The target is dihydropteroate synthase from Actinomycetota.

Target sequence: MYKVIAENPKVQYIAMHWRAHSKNMQEHAKYTDVVKEVKEELENRVESAIAAGVNPDQLIIDPGIGFSKLAEHNWELLRNLDRLALLGYPILIGASRKRFLGELTGSSNTEDREAASIAITAMVAKQNIWAVRTHSVKPHKDAIATVNSFAKGRVST

Starting binder sequence: FELDLEEFLEAGGEAILRIDDPDSIAAAPPSPDDDDDDEPPRPRLSVLRDSDGNETVIIDGAALDQ

The two are predicted to dock like this:
């Protein structure tokens, strides 16, 4: 995979954090400092890609919300995106309709998680991130446009 | 040419929306389950089309374990 990316310099690659190396995925959801550990593990993956010839300009990072993580880990990552941004890569957040949002809605139906998902999109759009991964377009576009308009304020005098 | 993005999303497809250009949309094939924790994510290909009509291929994937 890395060689294919390196040979095609116009291709972008999203490196997402998850822990695939243990026999039990739930046992991977043990962190001392989830933001620090995810940042270090993403850095190692990015460095492996660069060592294989991938240009750093091709790389995007994703902390992997909901992959090998408990709900508290997801919230901690979302609160601390500025620490992940120190790696210097664009950040993508995919939190849409994830199970940890179901704890808030009281519903097992993933579509019932959409309002919480849009709220996450708005919250991360205020932070220094590149993109979101969603299951609906219009509501999330409107949320992003709203946040961007709020940040601009009034047209200056 | 505009794809039927709503039917694609209703089939479980995902979209990537840029914060600085939310009209810039990449579509990815459906994931079997958006509930996580139990299976590794699978790499996906998508094409990001920006508001100027430029296209960028994105490999949206988790692990490159070869």
């Amino acid at each position: 995979m890395y060689k294919v990316i390196a040979e095609n310099p116009k291709v972008q690659y999203i490196a997402m954090h998850w822990r695939a190396h243990s026999k039990n995925m739930q046992e991977h959801a043990k962190y001392t400092d989830v933001v620090k550990e995810v940042k270090e593990e993403l850095e190692n993956r990015v460095e492996s890609a660069i060592a294989a010839g991938v240009n750093p300009d091709q790389l995007i990072i994703d902390p992997g919300i909901g992959f090998s993580k408990l709900a508290e880990h997801n919230w901690e990552l979302l609160r601390n995106l500025d620490r992940l941004a120190l790696l210097g890569y664009p950040i993508l957040i995919g939190a849409s309709r994830k199970r940890f949002l179901g704890e808030l809605t009281g519903s097992s139906n993933t579509e019932d998680r959409e309002a919480a998902s849009i709220a996450i999109t708005a919250m991360v759009a205020k932070q220094n991130i590149w993109a979101v991964r969603t299951h609906s377009v219009k509501p999330h576009k409107d949320a992003i446009a709203t946040v961007n308009s709020f940040a601009k304020g009034r047209v200056s005098t | 040419f505009e794809l039927d993005l709503e039917e694609f999303l209703e089939a479980g497809g995902e979209a990537i929306l840029r914060i600085d250009d939310p009209d810039s949309i990449a579509a990815a094939p459906p994931s079997p389950d958006d509930d996580d924790d139990d299976e590794p994510p699978r790499p996906r290909l998508s094409v990001l089309r920006d508001s100027d009509g430029n296209e960028t291929v994105i490999i949206d994937g988790a692990a490159l374990d070869q």

All structures and effects described here are computational predictions, assessed where the two proteins meet, and none has been measured.

What happens with L17I, in the binder's first strand, and E39A, in a loop?

Result: Predicted affinity is essentially unchanged. Isoleucine keeps the backbone hydrogen bond to target V132 and the contacts with V137 and I144, while trading H140 for K141. Either hydrophobic side chain seems to fit. Binder position 39 only grazes target F67, before and after.

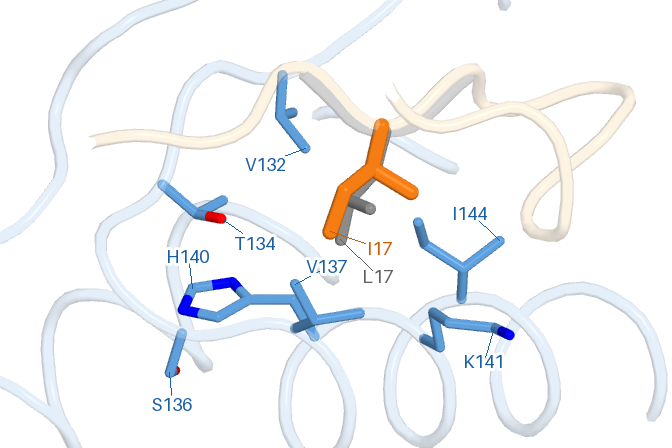
L17I near target V132, V137 and I144, with the old side chain gray, the new one orange and target residues blue. These views use one predicted model apiece and draw its polar contacts as dashes; the text follows the consensus of the predictions, so the two can differ.

What about A15H in the first strand, with D34E in a loop?

Result: The mutant is predicted to bind about as tightly as the parent sequence. Histidine keeps the backbone bond to target T134 and reaches V137, but binder L5 loses its hold on that valine. Binder E34 touches target T110 instead of hydrogen-bonding to H135. Gains and losses may cancel.

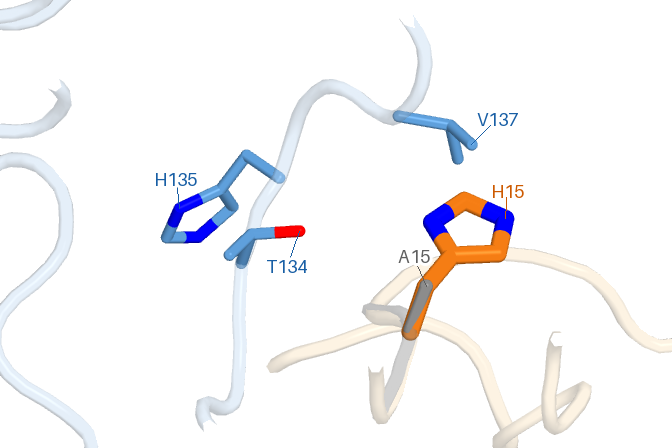
A15H beside target T134, H135 and V137.

Do the neighbouring loop edits P22S and D23E make a difference?

Result: They are predicted to be tolerated. Serine gives up most of proline's contact with target K141 and I144, while glutamate preserves the salt bridge to K141. The proline's packing therefore looks dispensable.

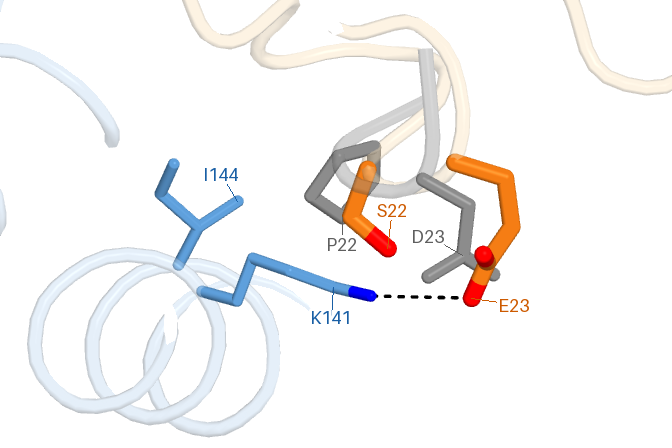
P22S and D23E with target K141 and I144.

How does L17I fare alongside the loop edit D37E?

Result: Predicted binding holds steady. Binder I17 again swaps target H140 for K141. The longer acid at 37 exchanges a salt bridge with target R99 for a hydrogen bond to its backbone, and lies against G66, K98 and R99.

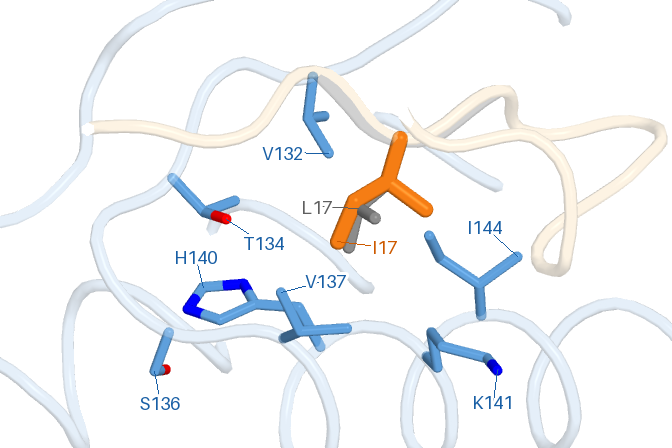
L17I among target V132, V137, H140, K141 and I144.

What follows from D60W in the fourth strand and L64M just beyond it?

Result: There is little change in predicted affinity. Tryptophan cannot keep aspartate's salt bridge with target R133, but it rests against I14, L92 and R133. Binder E14 takes over the salt bridge, which may compensate. Methionine at 64 touches target M1, as leucine does.

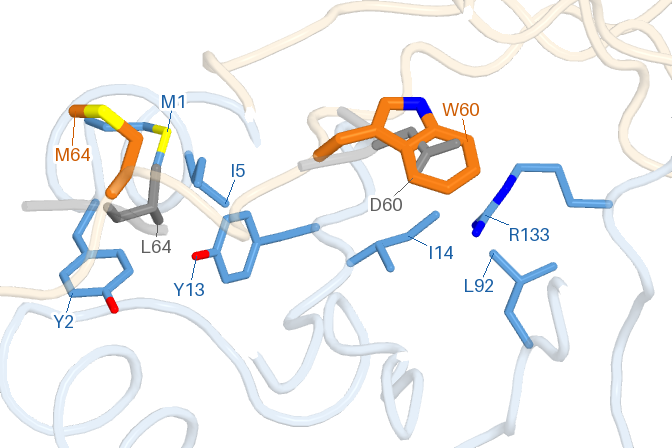
D60W and L64M with target M1, I14, L92 and R133.

What do L5F, in the binder's helix, and the loop edit D36G do?

Result: The pair is predicted to be neutral. Phenylalanine loses leucine's contact with target V137, suggesting that this contact matters little. Binder position 36 stays at the fringe, skimming target F67 with or without a side chain.

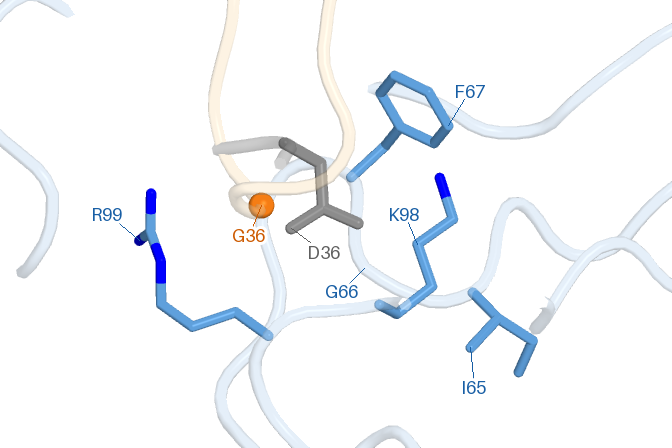
D36G near target G66, F67 and R99.

How does the binder respond to A15Y and P22E?

Result: Predicted affinity stays about level. The tyrosine ring spreads over target H135, S136 and V137, while binder L5 and L9 lose contacts there. As with histidine, a large residue at 15 seems to replace existing packing. Binder E22 keeps target K141 and I144 and adds A145.

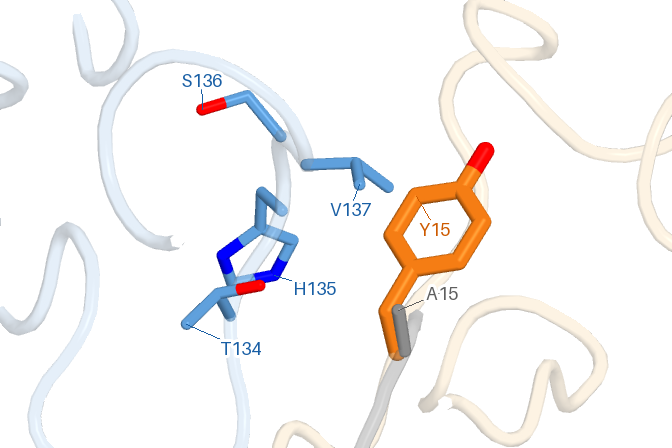
A15Y against target T134, H135, S136 and V137.

What is the effect of V57P and A62P, both in the fourth strand?

Result: This mutant is predicted to bind more tightly, and it becomes the parent sequence. Binder P57 retains the contact with target V11 and the backbone bond to Q12. Binder P62 leaves target M16 for W18 and gains a backbone hydrogen bond to Y13. Next door, binder A63 now pairs with the backbone of target M16 and touches A15 and R45.

Proline restricts the backbone, so it may hold this strand in a shape that extends the pairing. Neither edit is tested alone.

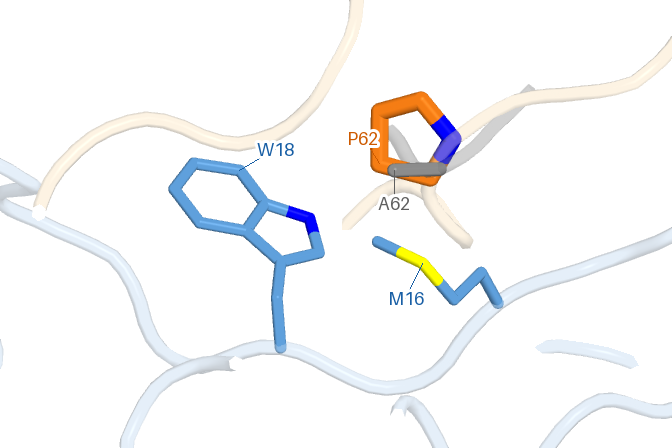
A62P beside target M16 and W18.

Do D36A and E39D, in the binder's acidic loop, matter?

Result: They leave predicted binding much as it is. Both shorter side chains lose already faint contacts, with target R99 for position 36 and with M25 and F67 for position 39. Binder D37 also loses its salt bridge to target R99, at no evident net cost.

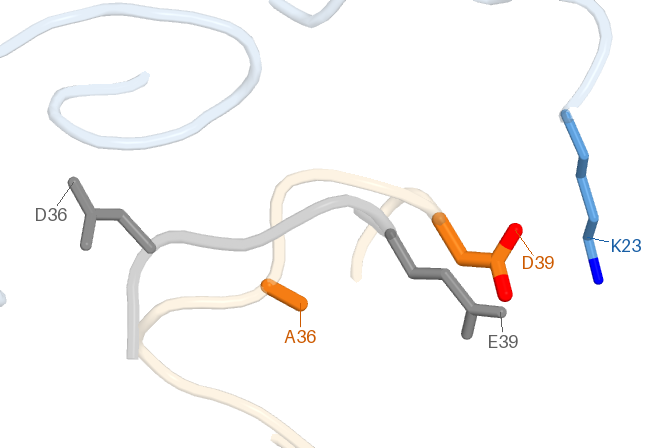
D36A and E39D near target K23, with the old binder laid onto the new pose.

What about L9S in the helix, together with E39T?

Result: These edits are predicted to be tolerated. The small, polar serine abandons leucine's packing with target S136 and V137, and threonine makes no lasting contact. Binder I25 now reaches target V137, perhaps making up for the leucine.

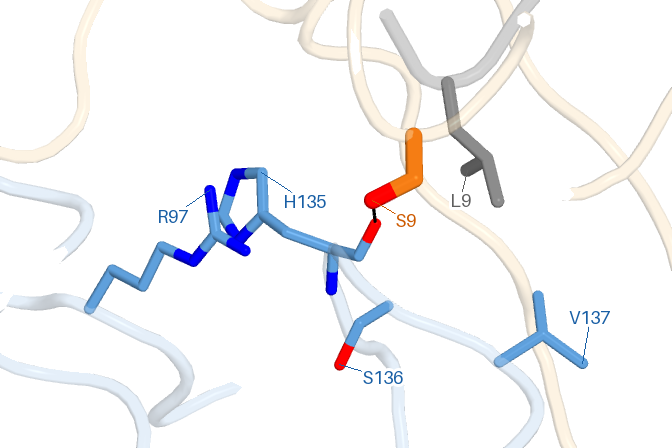
L9S with target R97, H135, S136 and V137.

How do L17I and D37E behave now that the two prolines are present?

Result: Predicted affinity neither rises nor falls appreciably. Binder I17 trades target H140 for K141, and binder E37 lies along target K98 and R99, bonding to the R99 backbone. Binder D38 picks up the salt bridge with that arginine. The edits are not kept.

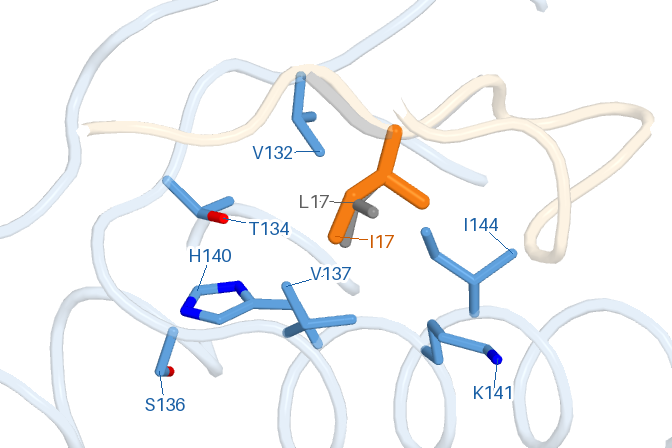
L17I beside target V132, V137, H140 and K141.

What comes of R18K in the first strand, with the loop edits D23S and D35E?

Result: The mutant is predicted to bind about as well as the parent sequence. Lysine lies against target W130 as arginine does, both offering a long aliphatic stem. Serine forfeits the salt bridge to target K141, and the acid at 35 switches from target R113 to R99. These exposed charge pairs appear negotiable.

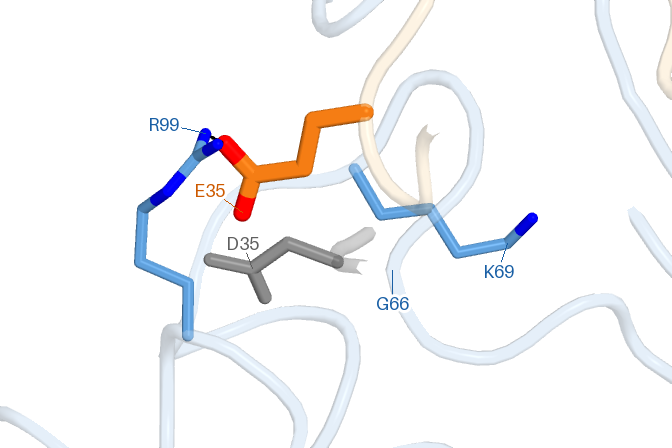
D35E near target G66, K69 and R99, with the old binder laid onto the new pose.

What happens with P41A in the acidic loop and I59T in the fourth strand?

Result: Predicted affinity decreases, and the parent sequence stays. Alanine loses proline's contacts with target M16 and F67. Threonine keeps the backbone bonds to target Q12 and I14, but puts a smaller, polar side chain against the largely nonpolar I5, V11 and Y13. The binder also shifts on the target. Poorer hydrophobic packing at either site could be responsible.

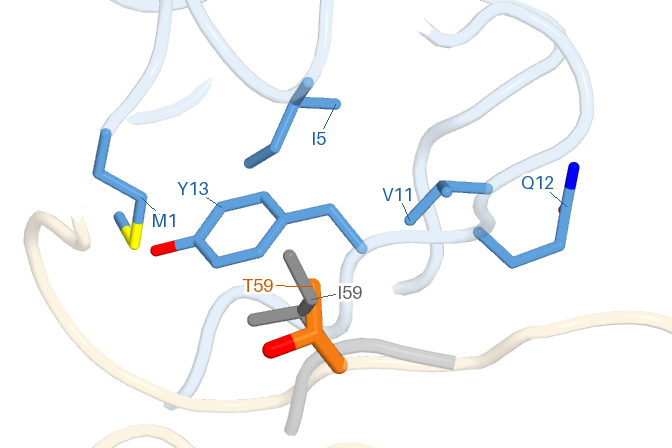
I59T among target M1, I5, V11, Q12 and Y13.

What if L17I and D37E are joined by A28I, in the second strand?

Result: The combination is predicted to be advantageous, and all three edits enter the parent sequence. Binder I17 and E37 make the same contacts as before, while binder I28 reaches target R133, which alanine does not. The same parent with only L17I and D37E shows no predicted gain, so A28I makes the difference in this setting. Isoleucine may help by covering the arginine's stem or by steadying the binder's strand.

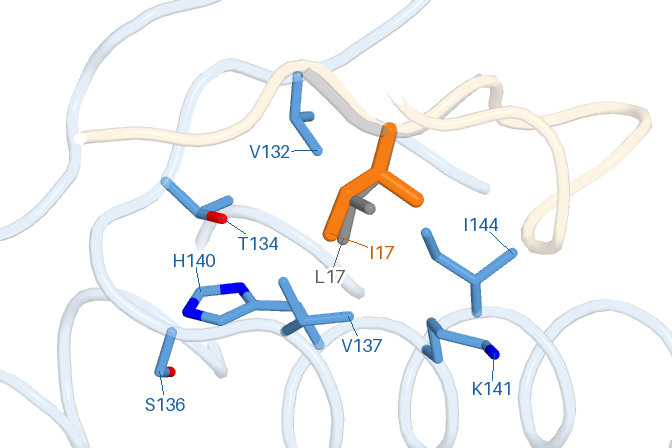
L17I with target V132, V137, H140 and K141.

Is anything changed by the bulkier loop residues of I19M, P22W and L64F?

Result: Predicted binding barely moves. Methionine keeps isoleucine's place among target A125, I129, W130, A131 and I144, and adds V132. Binder W22 gains a backbone hydrogen bond to target K141 but loses I144, and binder F64 trades side-chain contact with target Y2 for W18. The extra bulk fits without apparent benefit.

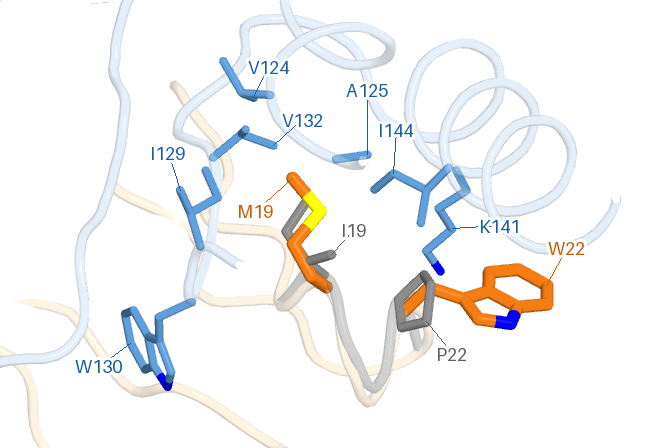
I19M and P22W near target A125, I129, W130, K141 and I144.

What do D34A and E39A do in the acidic loop?

Result: The binder is predicted to bind more tightly, so both edits carry forward. Position 34 has no stable target contact before or after, and position 39 only brushes target F67. The contacts do not explain the gain, though removing two acids might ease repulsion within this highly charged loop.

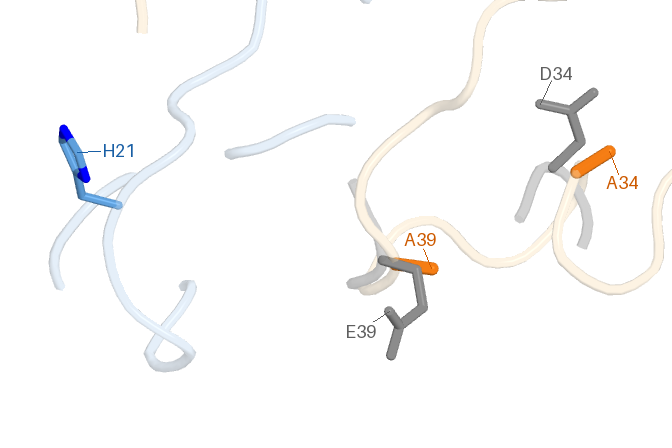
E39A and D34A near target H21.

How about E37Q in the same loop, with T56K in the fourth strand?

Result: The pair is predicted to be damaging and is dropped. Glutamine keeps the contacts with target K98 and R99 and adds a hydrogen bond to the G66 backbone. Lysine touches target Q12 as threonine does. Both edits make the binder less negative, which may be unfavourable near basic target residues, but their effects cannot be separated.

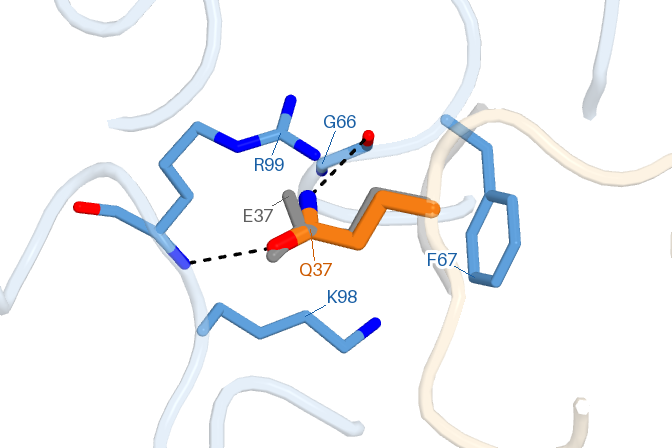
E37Q with target G66, F67, K98 and R99.

What is the effect of the loop edits E2P and D52A?

Result: Predicted affinity increases, and this mutant becomes the parent sequence. Neither position makes a steady target contact, so any effect is probably indirect. Binder I16 moves from target W130 to R133, binder I28 leaves R133, and binder D60 no longer sits near the like-charged target D62. That relief may help, but the cause is uncertain.

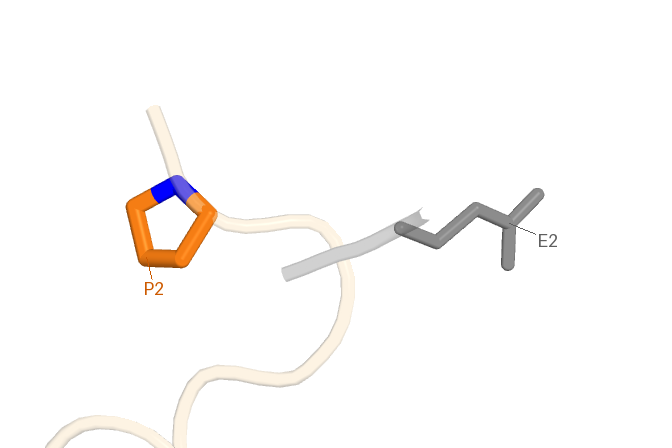
E2P, with the old binder laid onto the new pose and no target residue close enough to draw.

What happens with E37D and I59L?

Result: This mutant is predicted to bind more weakly and is not kept. Aspartate restores the salt bridge to target R99 but loses the backbone bond and the contacts with G66 and K98. Leucine keeps the strand pairing but touches target M1 instead of V11. Swapping the acids at 37 looks neutral in earlier mutants, which casts suspicion on leucine's shape without isolating it.

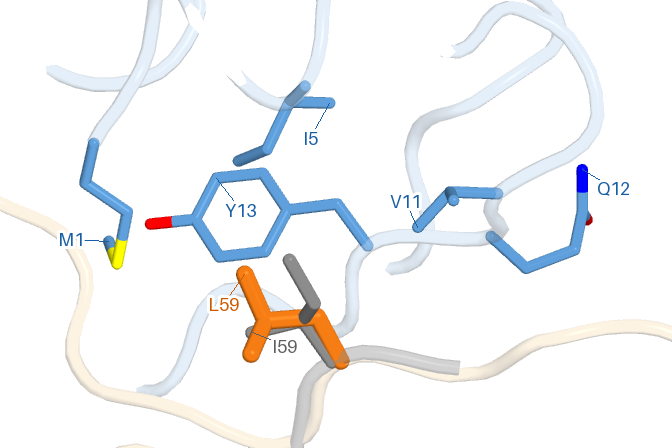
I59L beside target M1, I5, V11, Q12 and Y13.

The best design overall carries E2P, L17I, A28I, D34A, D37E, E39A, D52A, V57P and A62P. It is predicted to bind far more tightly than the starting binder, with a confidently modelled interface.

Final binder sequence: FPLDLEEFLEAGGEAIIRIDDPDSIAAIPPSPDADDEDAPPRPRLSVLRDSAGNETPIIDGPALDQ

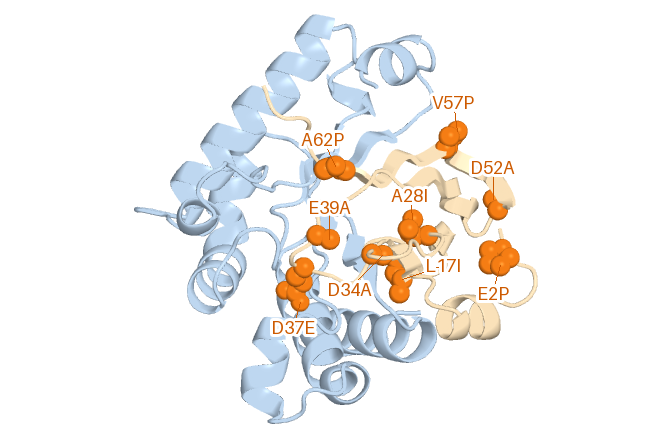
The final complex, with the target pale blue, the binder pale orange and side chains that differ from the start as orange spheres.

For this target, the predictions favor backbone pairing along two stretches. Binder positions 15, 17 and 19 bond to target T134, V132 and W130, while positions 57 to 63 run along target Q12, I14 and M16, helped by the prolines at 57 and 62 as a pair.

They also favor nonpolar side chains around these strands: leucine or isoleucine at binder 17 against target V137, isoleucine or methionine at 19 against A125, I129 and I144, and isoleucine at 28. Isoleucine at 59, facing target I5, V11 and Y13, and proline at 41, facing M16 and F67, look worth keeping. So does glutamate at 37, beside target K98 and R99, whereas the design does better with the acids at 2, 34, 39 and 52 replaced.

Extra bulk at binder 15, 22, 60 or 64 brings no predicted gain. The changes to avoid are those found in mutants with lower predicted affinity: threonine or leucine at 59, alanine at 41, and lysine at 56 combined with loss of the charge at 37.